Our target was an Fe2OG dioxygenase domain-containing protein from Sphingomonas. Its site was built mostly from loops, with an aromatic patch next to a more polar region rich in arginine.

The target sequence: MLDLFDAPLLPGLAMRANLITADEERMLIDRIDATGLEPFRFQGWTGKRLTTSFGWSYDFEVGCPKDAPPMPDWLLPIRDRAANFAGLPPEALIQALLIRYDPGAGIGWHRDRPIYGHVLGISLGEPATMRFRRRRAGGFDRASLPLEPRGGYHMSGPARHEWEHSIAPMERPRWSITFRSLVKRR

The starting design, a 70-residue helical minibinder: MIVKKILDEFMEELINQYDPDDLGYNAVKDKDYYKKVFFEKVKNLSEEEKKEAEKLFDELIELFKKKFYQ

Here is the predicted structure of the unmutated complex.
């Protein structure tokens, strides 16, 4: 039986290989592609990543939350597994964001909005590297997390709130599932 | 007009940096950097066009602050 060991990571950053099985990966890719993925559109501009959201969404044209379809039944076991990995109740994960990265797509340096607390991701398809940086006098602190297919990651604490992260463009398709919680009001 | 076309090109690059949910927050967070990026694109235009560019950029940032930043 293989023991999985945590690598030294940023405070608040955890990962787990093989959070889902190869059969689950194939099923999830098929399901994600079937959900009616759409490019991000804003004020007439269109992004390259293809996305669908469940549970909770935000309408950037209006500037308010909007209804999103409930998470489909096939996604709930995956949400529950991500929650268990992160030590969270499943209902804390109020949103699922599904993304397809076609060749040439990536995501630039960013933080998720402060309204979100925990961020959990599951990687499918092409391996990638999530890069992290945090501004310091004269430059950046830097770190990396390998995003192996079927693996998961969990961002909380400093990793979630102090560091930016990015994924460089890659040459083969990648899919991701991201679950998010809301911050608890102080 | 040329400034609006440059703004459109800038925005297509910007929108690909972020997920939809995160665009406004991150653009405002890094507005000084994006101001430099945008003004490099207009640096060889007339002084009148540069003034227009500054106005449009500031309006964009205010839109993000009002509607999207938390």
């Amino acid at each position: 039986m293989l023991d999985l060991f945590d690598a030294p990571l940023l405070p608040g950053l955890a990962m787990r290989a093989n959070l889902i099985t190869a059969d689950e990966e194939r099923m999830l890719i098929d399901r994600i592609d079937a959900t009616g993925l759409e490019p991000f559109r804003f004020q007439g501009w269109t992004g390259k990543r293809l996305t669908t959201s469940f549970g909770w969404s935000y309408d950037f044209e209006v500037g308010c939350p909007k209804d999103a379809p409930p998470m489909p039944d096939w996604l709930l076991p995956i949400r529950d597994r991500a929650a268990n990995f992160a030590g969270l109740p499943p209902e804390a994960l109020i949103q699922a964001l599904l993304i397809r990265y076609d060749p040439g797509a990536g995501i630039g340096w960013h933080r998720d909005r402060p309204i979100y607390g925990h961020v959990l991701g599951i990687s499918l398809g092409e391996p990638a590297t999530m890069r992290f940086r945090r501004r310091r006098a004269g430059g950046f602190d830097r770190a990396s997390l390998p995003l192996e297919p079927r693996g998961g990651y969990h961002m909380s604490g400093p990793a979630r709130h102090e560091w930016e992260h990015s994924i460089a463009p890659m040459e083969r398709p990648r899919w991701s599932i991201t679950f998010r919680s809301l911050v608890k009001r102080r | 007009m040329i400034v609006k076309k440059i703004l459109d090109e800038f925005m297509e690059e910007l929108i690909n940096q972020y997920d939809p949910d995160d665009l406004g927050y991150n653009a405002v967070k890094d507005k000084d950097y994006y101001k430099k990026v945008f003004f490099e694109k207009v640096k060889n235009l007339s002084e009148e066009e540069k003034k227009e560019a500054e106005k449009l950029f500031d309006e964009l940032i205010e839109l993000f602050k009002k509607k999207f930043y938390q």

Everything said here about structures and binding came from computational prediction, not measurement. Each trial altered the best binder so far, the template. Substituted residues always belonged to the binder, and their contact partners to the target.

## Trial 1: Positions 12, 19 and 20

We began with Glu12 to Trp, Asp19 to Ile and Pro20 to Leu. Glu12 had rested on the target's Trp45 and Pro20 on Phe40, while Asp19 formed salt bridges with Arg49 and Arg180.

This binder was expected to bind far less avidly than the template. No reliable pose emerged, so the responsible substitution could not be identified.

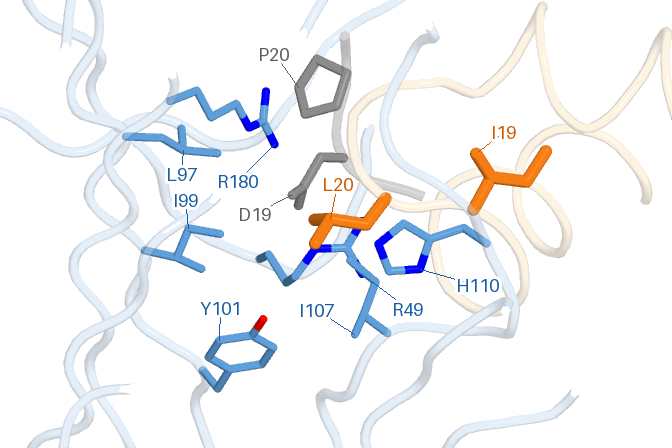
Asp19 to Ile and Pro20 to Leu, laid onto the template's pose near Arg49 and Arg180, with old side chains gray, new ones orange and target residues blue. The close-ups each come from a single predicted structure, whose polar contacts are dashed; the description keeps to bonds found in a majority of the models.

## Trial 2: Positions 17, 20 and 21

Next came Gln17 to Trp, Pro20 to Val and Asp21 to Met. Gln17 had hydrogen-bonded to the target's Gly108, backbone to backbone. Pro20 touched Phe40, and Asp21 engaged Arg113, Arg180 and Tyr116.

Per the model, binding moved downward, and the binder's placement was uncertain. Removing an acid from between arginines may have contributed.

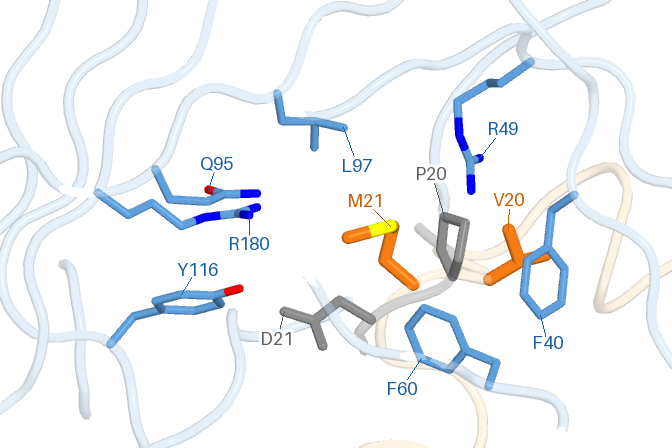
Asp21 to Met and Pro20 to Val, near the target's Phe40, Tyr116 and Arg180.

## Trial 3: Position 21

Asp21 to Glu lengthened that same acid, the partner of both arginines and Tyr116.

When this was modeled, the complex was essentially unaffected. Glu21 kept the bonds to Arg180 and Tyr116, lost the Arg113 salt bridge, and reached Gln95 and Phe60. Apparently either acid could serve.

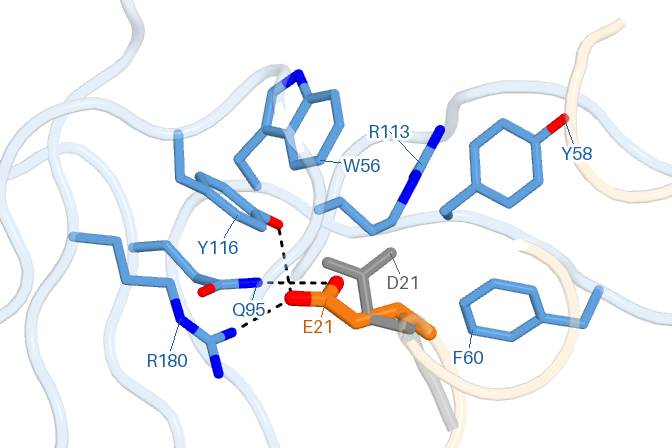
Asp21 to Glu, among the target's Gln95, Arg113, Tyr116 and Arg180.

## Trial 4: Position 23

Leu23 to Trp enlarged a side chain lying against the target's Phe40 and Phe42.

The variant was predicted to bind about as avidly as the template. Trp23 met the same two rings while contacts elsewhere came and went, so extra bulk seemed to buy nothing.

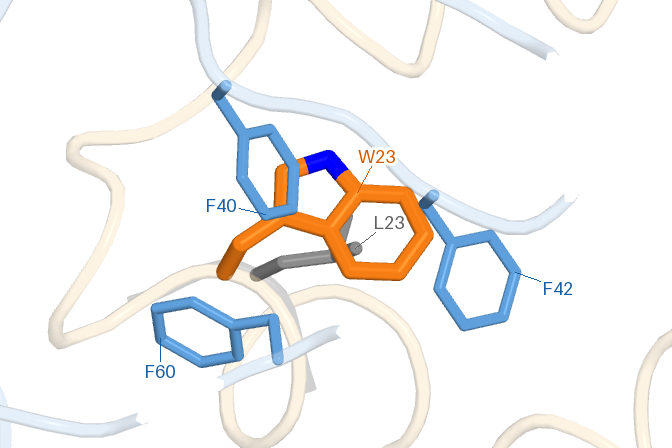
Leu23 to Trp, beside the target's Phe40 and Phe42.

## Trial 5: Positions 11, 25 and 70

Here we had Met11 to Phe, Tyr25 to Asn and Gln70 to His. Met11 had leaned on the target's Phe42 and Trp45, and Tyr25 on Arg113 and Pro114. Gln70 only grazed the surface.

Predicted binding fell steeply, leaving no trustworthy pose. A rigid ring at 11 or lost packing at 25 might have been responsible.

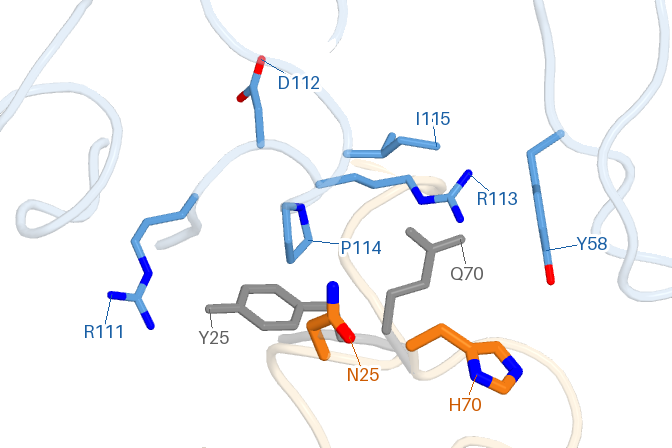
Gln70 to His and Tyr25 to Asn, near the target's Arg113 and Pro114.

## Trial 6: Positions 19, 21 and 64

This trial combined Asp19 to Pro, Asp21 to Glu and Phe64 to Trp. The aspartates had paired with the target's arginines, and Phe64 with Phe42.

The modeled complex was about as stable as before. Pro19 settled against Ile107 and His110, Glu21 held Arg180, and Trp64 stayed on Phe42. The salt bridges at 19 thus looked dispensable.

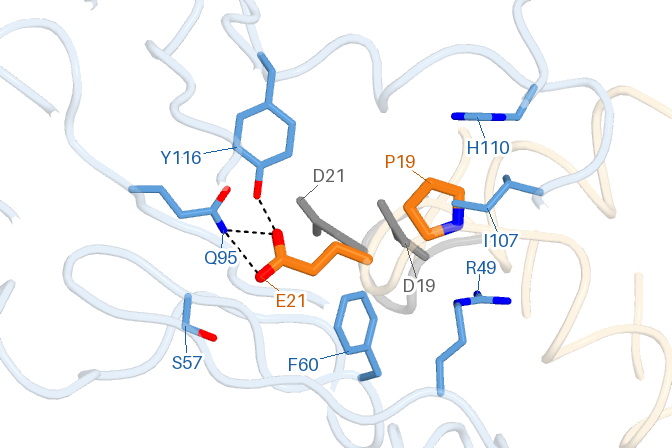
Asp21 to Glu and Asp19 to Pro, with the target's Gln95, Ile107, His110 and Tyr116.

## Trial 7: Position 19

Asp19 to Asn replaced the acid facing the target's Arg49 and Arg180 with a similarly sized amide.

This binder was expected to bind more avidly, and it became the template. Asn19 gave up both salt bridges and packed on Leu97. Nearby, the binder's Asn16 and Gln17 gained hydrogen bonds to the backbone of the target's Gly108 and Trp109, respectively. Burying a charge means stripping away its water, so a neutral group may have fitted more easily. Charge was probably only part of it, since proline and isoleucine had brought no gain in their combinations.

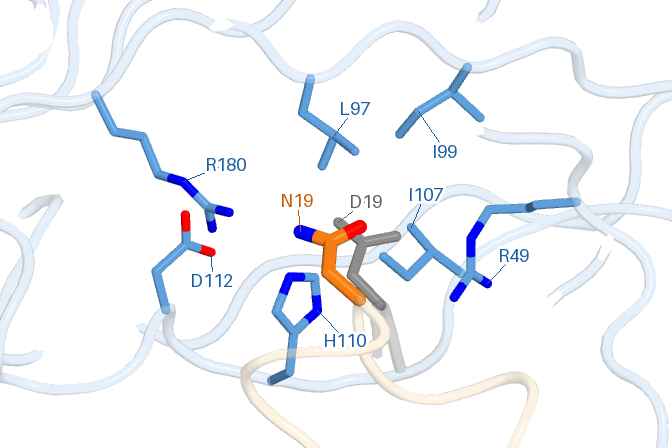
Asp19 to Asn, surrounded by the target's Arg49, Leu97, His110 and Arg180.

## Trial 8: Positions 21, 23 and 67

Then came Asp21 to Glu, Leu23 to Val and Lys67 to Glu. Asp21 had contacted the target's Arg113, Tyr116 and Arg180. Leu23 sat on Phe40, and Lys67 formed a salt bridge with Glu61.

Per the model, binding moved upward, and all three were carried forward. Glu21 retained Tyr116 and Arg180, Val23 retained Phe40, and Glu67 lay against Phe42. The binder's Pro20 also reached Thr51. The helix may have seated better, but no single substitution could claim the gain.

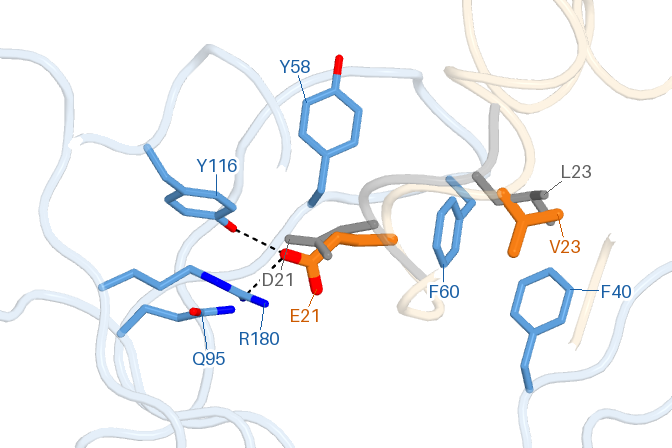
Asp21 to Glu and Leu23 to Val, near the target's Phe40, Tyr116 and Arg180.

## Trial 9: Positions 1, 17 and 69

Met1 to Ser and Tyr69 to Leu changed residues with no lasting target contact. Alongside them, Gln17 to Thr changed one bonded to Gly108 and Trp109.

In the model, the complex was largely unaffected, and the template stayed. Ser1 and Leu69 found no steady partner. Thr17 lost the Trp109 bond but kept the backbone pairing with Gly108, which perhaps mattered more.

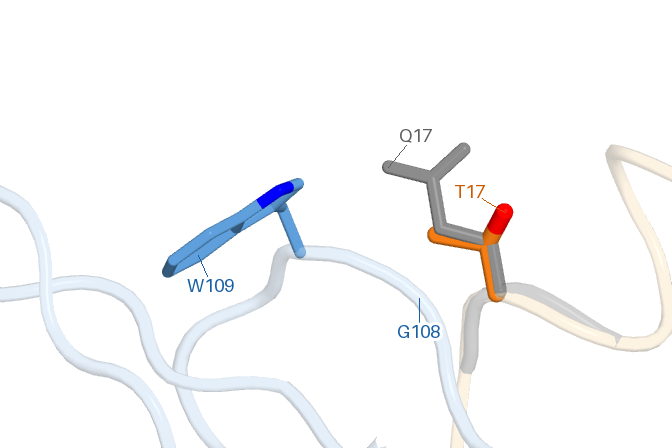
Gln17 to Thr, beside the target's Gly108 and Trp109.

## Trial 10: Positions 15, 64 and 67

The next set was Ile15 to His, Phe64 to Tyr and Glu67 to Gln. Ile15 had packed on the target's Phe40 and Trp45, and the other two on Phe42.

The variant was predicted to bind much less avidly. All three kept those partners, though the binder's Met11 lost Phe42, and its Glu12 and Asn16 lost contacts with Lys48. The contacts offered no clear explanation, but the more polar His15 and Tyr64 may have suited the aromatic patch poorly.

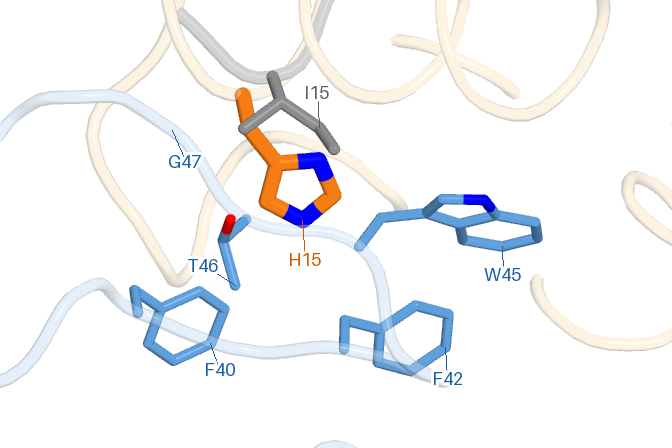
Ile15 to His, against the target's Phe40, Trp45 and Thr46.

## Trial 11: Positions 12, 60 and 69

Glu12 to Leu came with Leu60 to Val and Tyr69 to Leu. Glu12 by now formed a salt bridge with the target's Lys48, Leu60 touched Trp45, and Tyr69 had no steady partner.

Predicted binding rose, making this the new template. Leu12 and Val60 both packed on Trp45, and Leu69 reached the target's Phe60. Covering aromatic rings with nonpolar side chains plausibly outweighed the lost salt bridge, although the individual contributions were not separated.

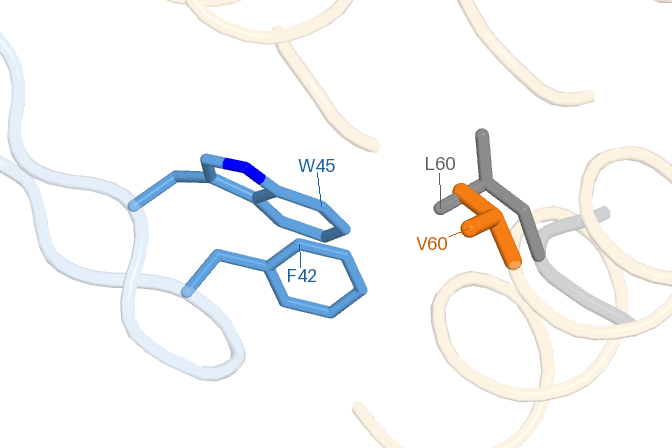
Leu60 to Val, near the target's Phe42 and Trp45.

## Trial 12: Positions 8, 64 and 69

We moved to Asp8 to Leu, Phe64 to Leu and Leu69 to Met. Asp8 had hydrogen-bonded to the target's Trp45, Phe64 lay on Phe42, and Leu69 on Phe60.

When these were modeled, the complex was strongly destabilized. Leu8 merely brushed Trp45, and neither Leu64 nor Met69 held a contact. The binder's Leu7 and Met11 also lost packing, suggesting that its grip on the aromatic patch had loosened broadly.

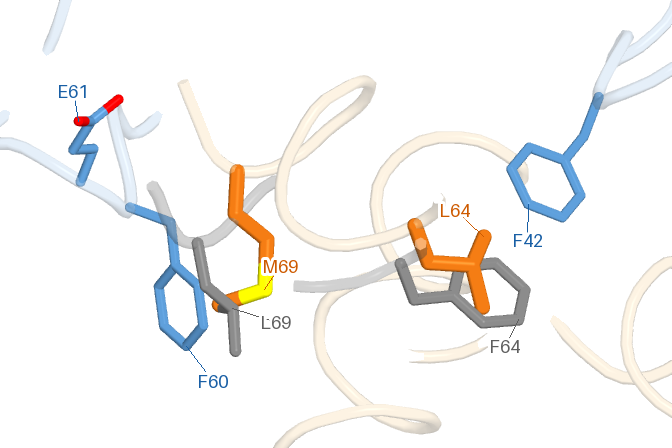
Leu69 to Met and Phe64 to Leu, near the target's Phe42 and Phe60.

## Trial 13: Positions 16, 64 and 69

This trial brought Asn16 to Val, Phe64 to Tyr and Leu69 to Ala. Asn16 had hydrogen-bonded to the target's Lys48, Arg49 and Gly108, while Phe64 and Leu69 covered Phe42 and Phe60.

This binder was expected to bind far less avidly, and it could not be placed with confidence. Valine lacks asparagine's hydrogen-bonding amide, alanine offers little packing surface, and Tyr64 had already appeared in one poor variant. Any of them could have contributed.

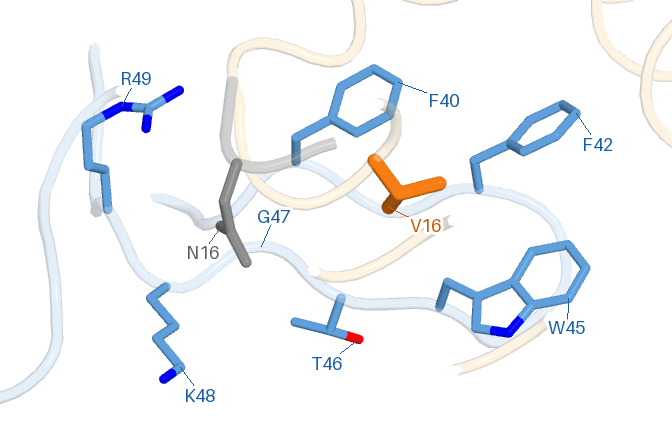
Asn16 to Val, laid onto the template's pose near the target's Gly47, Lys48 and Arg49.

## Trial 14: Position 17

Gln17 to Leu altered only the residue that hydrogen-bonded to the target's Gly108 and Trp109.

Per the model, binding moved sharply downward. Leu17 lost both bonds and only skimmed the loop, and the binder's Asp22 lost its salt bridge with Arg113. Since threonine had been tolerated, a polar side chain probably helped keep the two backbones together.

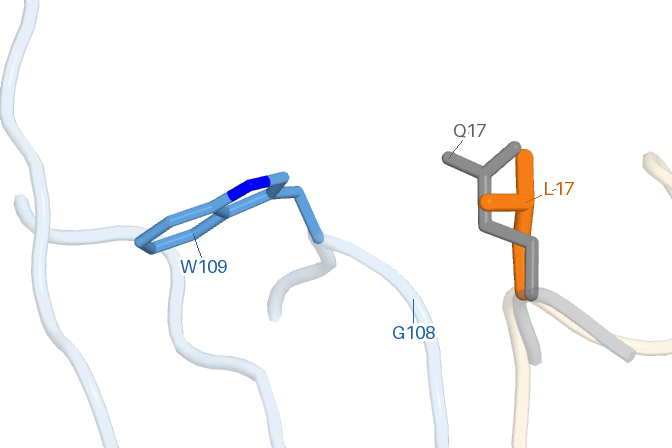
Gln17 to Leu, beside the target's Gly108 and Trp109.

## Trial 15: Positions 12, 63 and 67

Here the substitutions were Leu12 to Lys, Leu63 to Ala and Glu67 to Asp. Leu12 had covered the target's Trp45, and the other two touched Phe42 and Gln43.

The modeled complex was greatly destabilized. Lys12 left Trp45, and Asp67 lost the hydrogen bond to Gln43. Ala63 kept its partners, but the binder's Phe68 came away from Phe40 and Phe42. Shorter side chains and a positive charge near Lys48 may together have weakened the packing.

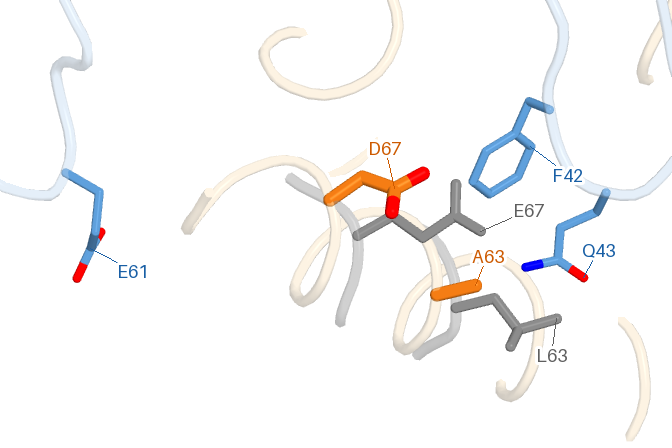
Leu63 to Ala and Glu67 to Asp, near the target's Phe42 and Gln43.

## What the predictions favored

The best design came from trial 11. It carried Leu12, Asn19, Glu21, Val23, Val60, Glu67 and Leu69, and was predicted to bind far better than the start, with a confidently modeled interface.

Its sequence: MIVKKILDEFMLELINQYNPEDVGYNAVKDKDYYKKVFFEKVKNLSEEEKKEAEKLFDEVIELFKKEFLQ

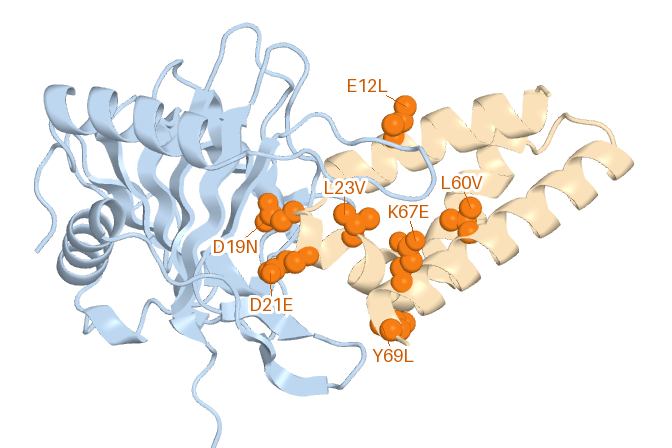
The final complex, with the target pale blue, the binder pale orange and the side chains that differ from the start as orange spheres.

The predictions favored a nonpolar cover over the target's Phe40, Phe42, Trp45 and Phe60. The binder supplied it through Leu7, Met11, Leu12, Ile15, Pro20 and Val23, and from its third helix through Val60, Leu63, Phe64, Phe68 and Leu69. At the edges, its Asp8 and Glu67 hydrogen-bonded to Trp45 and Gln43.

In the polar region, they favored Asn16 and a polar residue at 17 against the target's backbone, neutral asparagine at 19, and acids at 21 and 22 facing Arg180 and Arg113.

The clearest thing to avoid was leucine at 17. Other warnings came only from combined substitutions: lysine at 12, histidine at 15, tyrosine or leucine at 64, shortened side chains at 63 and 67, and hydrophobic replacements for the binder's Asp8, Asn16 or the acid at 21.